This site offers a binder an awkward mixture: loops rich in small polar side chains, several acidic groups, and a few nonpolar patches, including two exposed prolines. The problem is to cover the nonpolar surface without leaving nearby polar groups short of hydrogen-bond partners. The target is a WG repeat-containing protein from an unclassified Leptolyngbya, possibly one domain of it, and the binder is a nanobody. All structures and effects described here come from computation, not experiment.

Target: MPVTATKDIAIDESGYVRDYGTIMGQIDSSGYVRDAYGSIVGRIDSVGYVRSADDAIIGQLDSSGYIRNSDGSIVAQIDSSGYLRDGSGNRVTSNPVSPNLALFLTFFQ

Starting nanobody: EVQLVESGGGLVQAGGSLRLSCVASGIIVSDHDLAWYRQPPGNERDWVATIIGIMIYYADSVKGRFTVSRDNAKNTLYLQMNSLEPEDTATYYCWDYNNQIWGQGTLVTVSS

Predicted starting complex, target first:
Amino acid sequence: MPVTATKDIAIDESGYVRDYGTIMGQIDSSGYVRDAYGSIVGRIDSVGYVRSADDAIIGQLDSSGYIRNSDGSIVAQIDSSGYLRDGSGNRVTSNPVSPNLALFLTFFQ
Amino acid sequence: EVQLVESGGGLVQAGGSLRLSCVASGIIVSDHDLAWYRQPPGNERDWVATIIGIMIYYADSVKGRFTVSRDNAKNTLYLQMNSLEPEDTATYYCWDYNNQIWGQGTLVTVSS
Repeated sequence: MPVTATKDIAIDESGYVRDYGTIMGQIDSSGYVRDAYGSIVGRIDSVGYVRSADDAIIGQLDSSGYIRNSDGSIVAQIDSSGYLRDGSGNRVTSNPVSPNLALFLTFFQ
Repeated sequence: EVQLVESGGGLVQAGGSLRLSCVASGIIVSDHDLAWYRQPPGNERDWVATIIGIMIYYADSVKGRFTVSRDNAKNTLYLQMNSLEPEDTATYYCWDYNNQIWGQGTLVTVSS
């Protein structure tokens, strides 16, 4: 079982997601998600739905900060201070995360 | 150099209103993912609201009372706070998710 360290992950204004300079992927302005190799792996829409490359809904961020998979089970949370928490409740980011970054880290890393 | 400078805080009676400003330099406000956070005395910072493109998200505790807006000509993010309660007493901070920087904060005190 891995011990998950708090990560210093950021998303730049062009949508590139980086872990200490290493590109993990990208979320473009239309919400398409690409992995580190540039392949489209899904999409995040403006209301918080997450879709696979096959356009199936695989997750959702609700208005209370809970991140749910397709069956509605909570799999992560943006907490009241803006930090991403995993399914065990541990903070996994060192800074507050945007909704798009939280969804990237939950479903596409 | 990127800077975020908050202003507009002060002392206000419960039920009152304030508008906070976050003036940005070194970025274009409409191009960045931005947020308001607040830190009540003796507590951790709490998320208040986030603006990404045209989408605005609010914490449950402020929905219906607070409104975020931008003025692109002034490169400024606003927080309009209505129906203020003593529990809204905090230092309010502007946050840029893309550069991971905070402003210096502006104190809001709501008296009962």

Numbering runs sequentially along each chain, without an antibody scheme. At the outset, the binder's CDR3 lies along target residues Asn95 to Ser98 and reaches Ile9 to Glu13. Its CDR2 meets target Pro99 and Ser46, while its framework touches target Pro96 and hydrogen-bonds to Ser80 and Ser81.

## Candidate 1: positions 57 and 58

The variant with Tyr57 to Gln and Tyr58 to Leu shows greatly reduced predicted binding relative to the starting design. In CDR2, Tyr57 packs against target Pro99, while Tyr58 has no steady contact. The variant yields no reliable pose, so losing the favorable ring-on-proline packing is only a possible explanation.

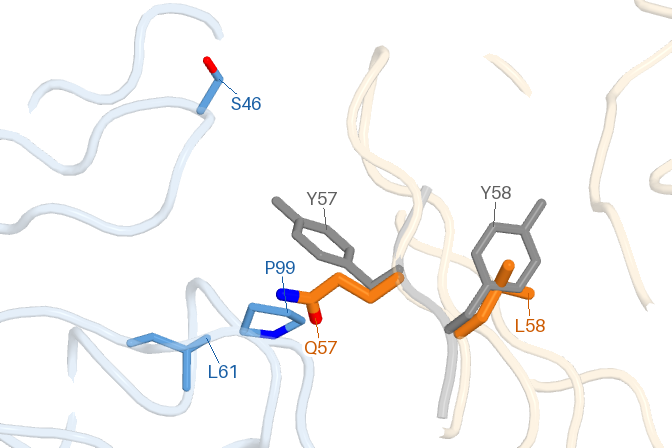
Tyr57 to Gln and Tyr58 to Leu near target Ser46, Leu61 and Pro99, with old side chains gray, new ones orange and target residues blue. Dashes in these pictures mark polar contacts in a single prediction; the text counts only contacts that most of the models share.

## Candidate 2: positions 52 and 95

Following Ile52 to Leu and Trp95 to Lys, predicted affinity falls sharply. Ile52 in CDR2 rests on target Pro99, and Trp95 in CDR3 covers target Asn95 and Pro96. Both proline contacts are altered at once, one by bringing in a charge, and no dependable pose emerges to separate the effects.

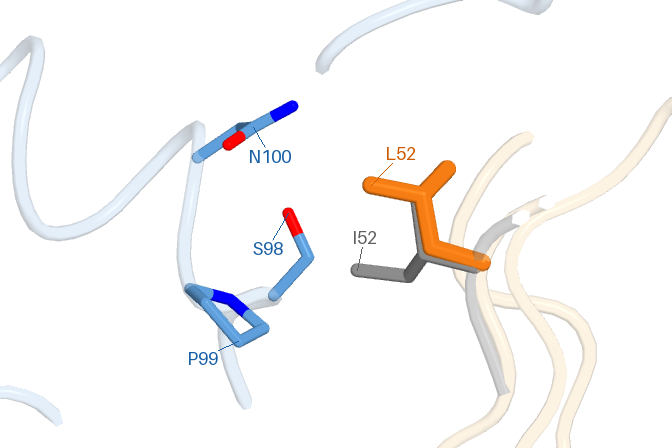
Ile52 to Leu, overlaid on the earlier pose, beside target Ser98, Pro99 and Asn100.

## Candidate 3: positions 57 and 97

The computed affinity conferred by Tyr57 to Val and Tyr97 to Lys trails far behind that of the best design so far. Tyr97 in CDR3 lies along target Pro96, Val97 and Ser98, and Tyr57 on Pro99. The new placement is uncertain, but neither replacement offers a ring's flat packing surface.

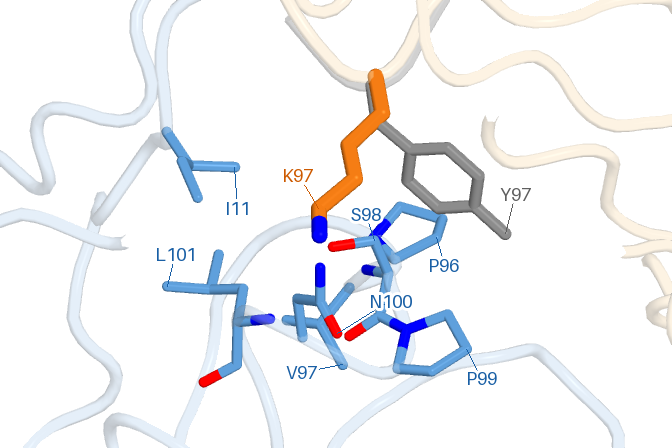
Tyr97 to Lys, overlaid on the earlier pose, along target Pro96 to Leu101.

## Candidate 4: positions 57 and 97

With Tyr57 to Phe and Tyr97 to Trp applied, binding is predicted to be much reduced, and the pose is unresolved. The rings that meet target Pro99 and Pro96 both stay aromatic, but one loses its hydroxyl and the other grows. Aromatic character alone seems insufficient for this pair.

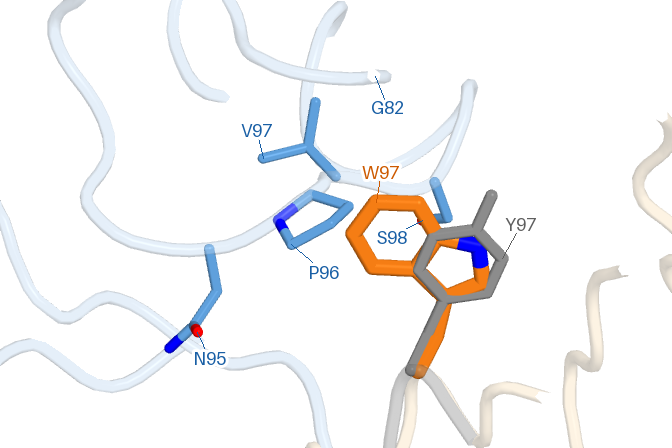
Tyr97 to Trp, overlaid on the earlier pose, near target Gly82 and Asn95 to Ser98.

## Candidate 5: positions 28 and 52

The variant with Ile28 to Thr and Ile52 to Asp shows improved predicted binding. Position 28 in CDR1 has no steady contact either way. Where Ile52 packed on target Pro99, Asp52 packs against and hydrogen-bonds to Asn100, suggesting that a short acceptor suits this spot.

Binder Thr50 now covers target Pro99 and binder Ile54 gains target Gly31 and Asp45, although binder Gln100 leaves target Ala10. Asp52 is the likelier contributor, but it is not tested alone. Both substitutions are carried forward in the best design so far.

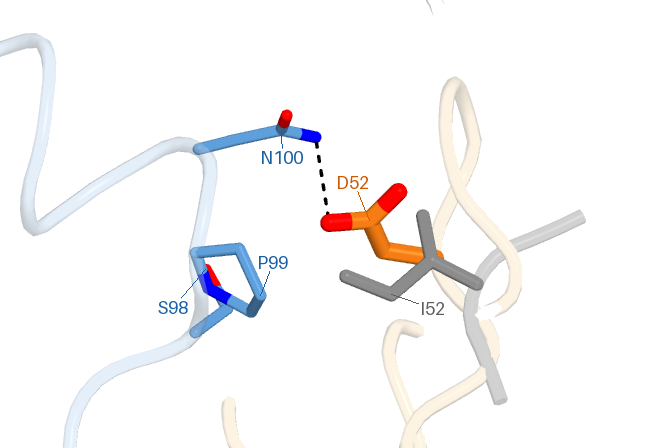
Ile52 to Asp beside target Ser98, Pro99 and Asn100.

## Candidate 6: positions 32 and 55

Following His32 to Tyr and Met55 to His, predicted affinity decreases. In CDR1, Tyr32 packs on target Glu13, which His32 only grazed. In CDR2, however, Met55 spanned target Ser46, Pro99 and Asn100, and His55 keeps only Ser46. Neighboring Ile54 also loses target Gly31, Asp45 and Asn100. A flexible methionine may fill this space better than a rigid, polar ring.

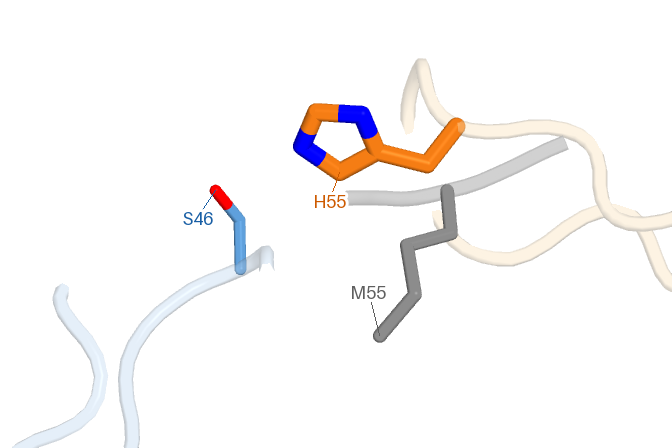
Met55 to His near target Ser46, with the old binder overlaid on the new pose.

## Candidate 7: positions 31 and 97

The predicted affinity with Asp31 to Lys and Tyr97 to Trp is far below that of the best design so far. Asp31 merely brushes target Glu13, where a lysine might seem welcome, but no credible pose results. Trp97 has now fared badly with two different partners, so it may fit the target's Pro96 to Ser98 stretch poorly.

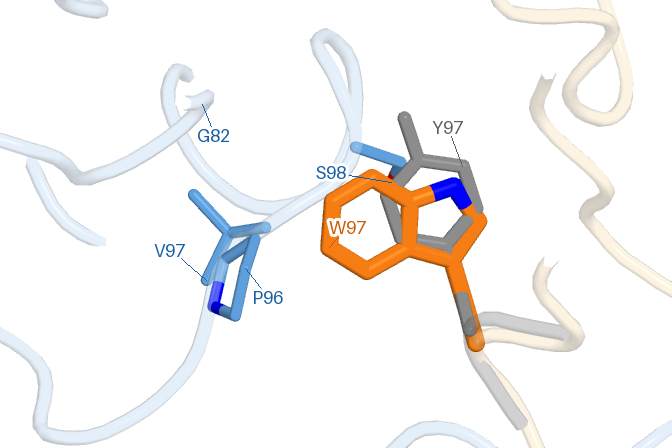
Tyr97 to Trp near target Gly82, Pro96, Val97 and Ser98.

## Candidate 8: positions 33 and 57

With Asp33 to Trp and Tyr57 to Phe applied, binding is expected to weaken. Asp33 in CDR1 scarcely reaches target Ile11, whereas Trp33 packs on Ile11, Ile27, Ser98 and Asn100. Phe57 keeps target Leu61 and Pro99 and adds Val47, but lacks the tyrosine's hydrogen bond to the Asp62 backbone.

Binder Asp52 gains a hydrogen bond to target Ser98, while binder Ile54 loses target Gly31 and Asn100. The bulky indole may unsettle CDR2, offsetting its own added packing.

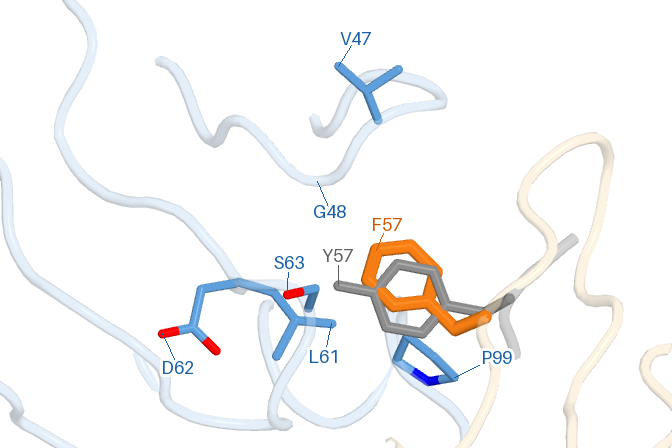
Tyr57 to Phe among target Val47, Leu61, Asp62 and Pro99.

## Candidate 9: positions 97 and 98

The variant with Tyr97 to Glu and Asn98 to Ile shows much weaker predicted binding and no trustworthy pose. Glutamate brings a charge where the ring covered target Pro96 to Ser98. Isoleucine's side chain cannot supply the hydrogen bonds Asn98 makes to the backbone of target Ile11 and Asp12. Either change could be costly.

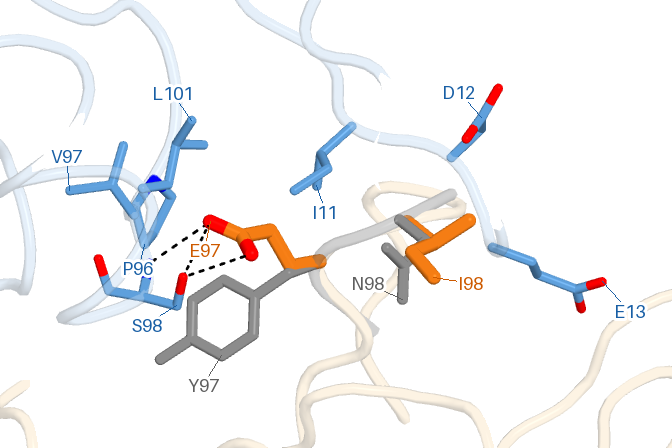
Tyr97 to Glu and Asn98 to Ile near target Ile11 to Glu13 and Pro96 to Ser98.

## Candidate 10: positions 95 and 98

Following Trp95 to Phe and Asn98 to Arg, predicted affinity drops steeply. Phe95 keeps target Pro96 but loses Asn95. Arg98 trades the backbone hydrogen bonds at target Ile11 and Asp12 for one at Glu13, perhaps because it is too long for the original arrangement.

New hydrogen bonds form to target Ser98, Asn100 and Ser63, but binder Tyr37 leaves target Pro96 and binder Ile54 leaves target Gly31 and Asp45. The interface appears to shift as a whole.

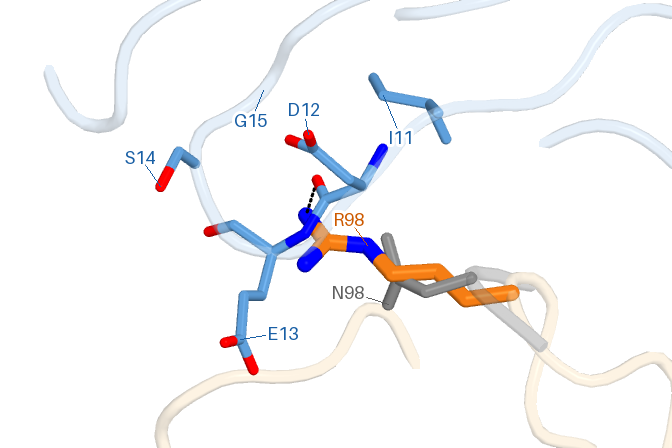
Asn98 to Arg beside target Ile11 to Gly15.

## Candidate 11: positions 54 and 55

The computed affinity conferred by Ile54 to Asn and Met55 to His trails that of the best design so far. Ile54 packed on target Gly31, Asp45, Ser46 and Asn100, while Asn54 holds no steady contact. His55 again retains only target Ser46. Binder Thr50 loses target Pro99, and binder Tyr57 loses target Leu61 and Asp62. The tip of CDR2 seems to need nonpolar bulk, even against polar residues.

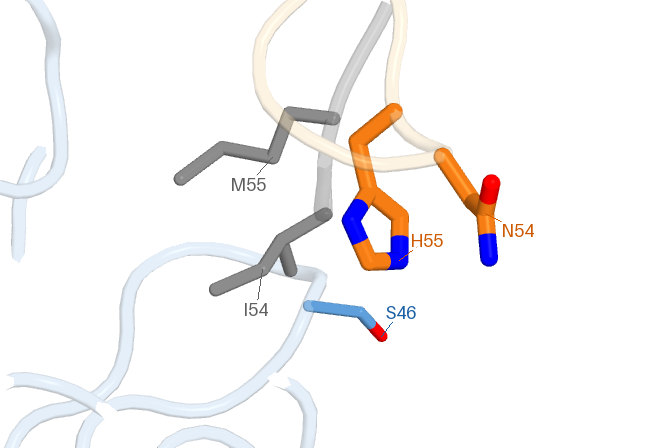
Ile54 to Asn and Met55 to His near target Ser46, with the old binder overlaid on the new pose.

## Candidate 12: positions 31 and 97

With Asp31 to Ser and Tyr97 to Lys applied, predicted binding is greatly reduced, and the binder cannot be placed reliably. Since Asp31 hardly touches target Glu13, suspicion falls on replacing the ring that lies along target Pro96 to Ser98, as in the third candidate.

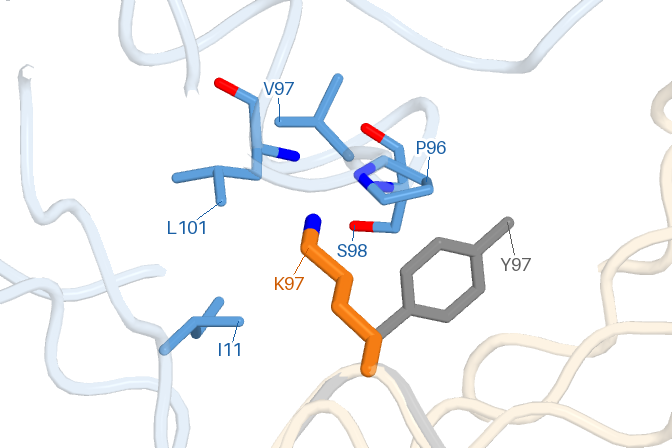
Tyr97 to Lys, overlaid on the earlier pose, near target Ile11, Pro96 to Ser98 and Leu101.

## Candidate 13: positions 53 and 57

The variant with Gly53 to Gln and Tyr57 to Phe shows improved predicted binding. Position 53 in CDR2 only skims target Ser29 and Asn100, before and after. Phe57 gives up the hydrogen bond to the target's Asp62 backbone and packs on Leu61, Asp62, Ser63 and Pro99.

Without a hydroxyl to satisfy, the ring may settle more snugly. Yet Phe57 also appeared in two poorer candidates, so any benefit may depend on its partners, and Gln53 could contribute. Both substitutions join the best design so far.

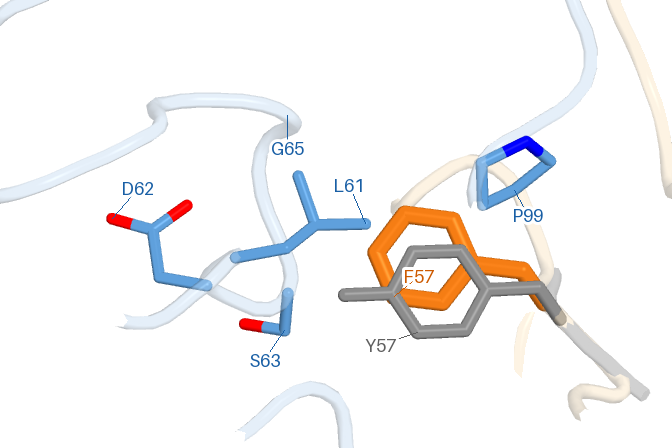
Tyr57 to Phe among target Leu61, Asp62, Ser63, Gly65 and Pro99.

## Candidate 14: positions 33 and 52

Following Asp33 to His and Asp52 to Ser, predicted affinity decreases greatly, with no dependable pose. Asp33 sits at the fringe of target Ile11, Ser98 and Asn100, and Asp52 hydrogen-bonds to the Asn100 backbone. Serine may be too short to keep that bond, though both carboxylates disappear together.

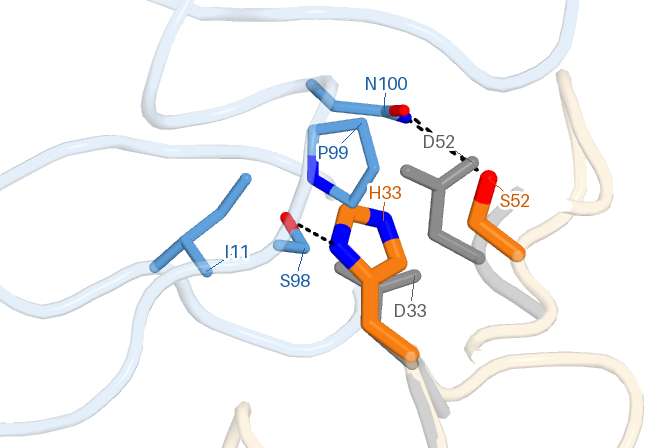
Asp33 to His and Asp52 to Ser near target Ile11 and Ser98 to Asn100.

## Candidate 15: positions 31 and 95

The predicted affinity conferred by Asp31 to Asn and Trp95 to Gln roughly equals that of the best design so far, which is retained. Position 31 still just grazes target Glu13. Gln95 loses the tryptophan's packing on target Pro96, and binder Gln100 loses hydrogen bonds to target Ile9 and Asn95.

Binder Asp33 may compensate, as it now packs on target Ser98 and hydrogen-bonds to Asn100. The indole appears dispensable here, although other replacements need not be tolerated.

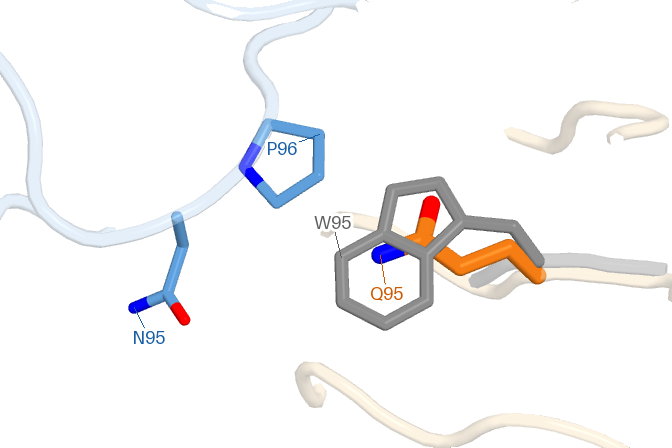
Trp95 to Gln beside target Asn95 and Pro96.

## Candidate 16: positions 52 and 57

With Asp52 to Ile and Phe57 to Tyr restoring two starting residues, binding is predicted to be much reduced. Ile52 abandons target Asn100 for Pro99, and Tyr57 exchanges its broad packing for a hydrogen bond to the target's Ser46 backbone. Binder Thr50 loses target Pro99, and binder Ile54 loses target Gly31 and Ile44.

Binder Glu44 regains its hydrogen bond to target Ser81 and salt bridge to Arg91, apparently to little avail. Because Thr28 and Gln53 remain, this comparison supports the value of Asp52 and Phe57 as a pair.

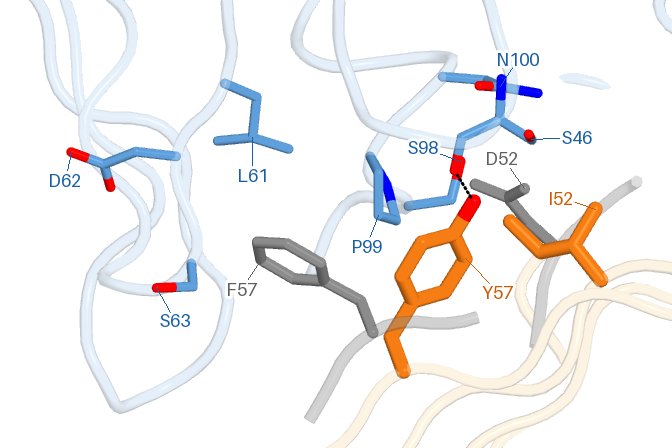
Phe57 to Tyr and Asp52 to Ile near target Ser46, Leu61, Pro99 and Asn100.

## Candidate 17: positions 33 and 52

The variant with Asp33 to Thr and Asp52 to Leu shows far weaker predicted binding and no settled pose. Leucine's side chain cannot accept the hydrogen bond from the target's Asn100 backbone, which may matter, but the simultaneous loss of nearby Asp33 prevents a firm attribution.

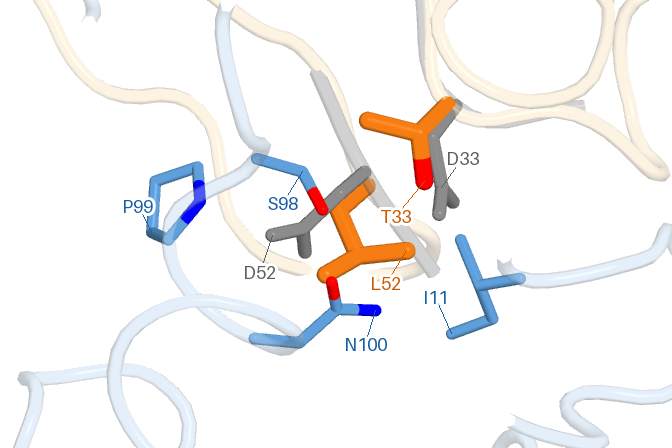
Asp52 to Leu and Asp33 to Thr, overlaid on the earlier pose, near target Ile11 and Ser98 to Asn100.

## Candidate 18: positions 33 and 97

Following Asp33 to Ser and Tyr97 to Asn, predicted affinity falls substantially. Ser33 only brushes target Ser98. Asn97 stays near target Pro96, Val97 and Ser98 but makes only glancing contact, probably being too small to replace the ring. Binder Asn98 loses its packing on target Asp12, and the hydrogen bond from binder Asp52 moves off the backbone of target Asn100 to its side chain.

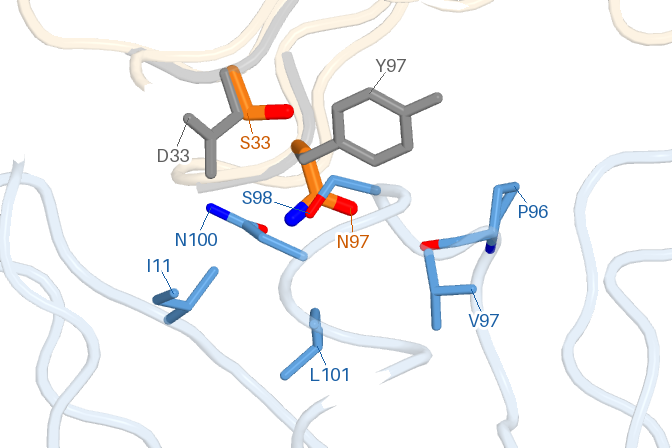
Tyr97 to Asn and Asp33 to Ser near target Ile11, Pro96 to Ser98 and Asn100.

## Candidate 19: positions 33 and 50

The computed affinity with Asp33 to Thr and Thr50 to Trp lags far behind that of the best design so far. Thr50 in CDR2 already packs on target Pro99, so an indole may crowd it. With no reliable pose, and Asp33 lost from beside target Ser98 and Asn100, the cause stays open.

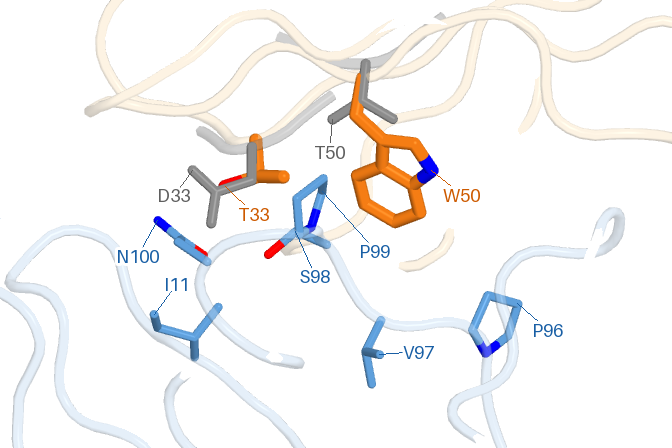
Thr50 to Trp and Asp33 to Thr near target Ile11 and Pro96 to Asn100.

## The resulting design

The best design overall is candidate 13, carrying Ile28 to Thr, Ile52 to Asp, Gly53 to Gln and Tyr57 to Phe. It is predicted to bind far better than the starting nanobody, with moderate confidence in the modelled interface.

Final nanobody: EVQLVESGGGLVQAGGSLRLSCVASGITVSDHDLAWYRQPPGNERDWVATIDQIMIFYADSVKGRFTVSRDNAKNTLYLQMNSLEPEDTATYYCWDYNNQIWGQGTLVTVSS

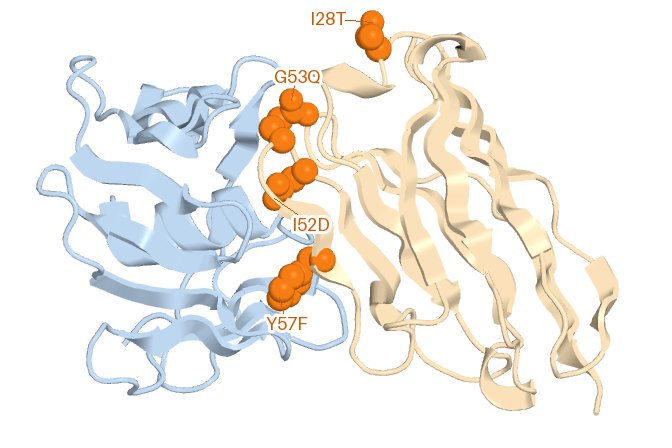
The whole final complex, with the target pale blue, the binder pale orange and side chains that differ from the start as orange spheres.

## What this target wants

The predictions favor a binder built around the target's Pro96 to Asn100 stretch. Binder Tyr97 lies along its start, with Tyr37, Trp102 and the more replaceable Trp95 also on target Pro96. Binder Thr50, Met55 and Phe57 surround target Pro99, and nonpolar Ile54 extends the packing to target Gly31, Ile44 and Asp45.

The favored polar contacts mostly involve the target's backbone: binder Asp52 to Asn100, binder Asn98 to Ile11 and Asp12, and binder Gln100 to Ile9. Short polar side chains seem to suit the first two positions. Framework hydrogen bonds to target Ser63, Ser64, Ser80 and Ser81 complete the interface.

The predictions argue against replacing binder Tyr97 or Asn98, putting a hydrophobe at 52, making 54 and 55 polar, or enlarging 50 to tryptophan. They also favor keeping Asp33, although its slight contacts do not explain why. Since every substitution comes paired with another, the preference at any single position remains an inference.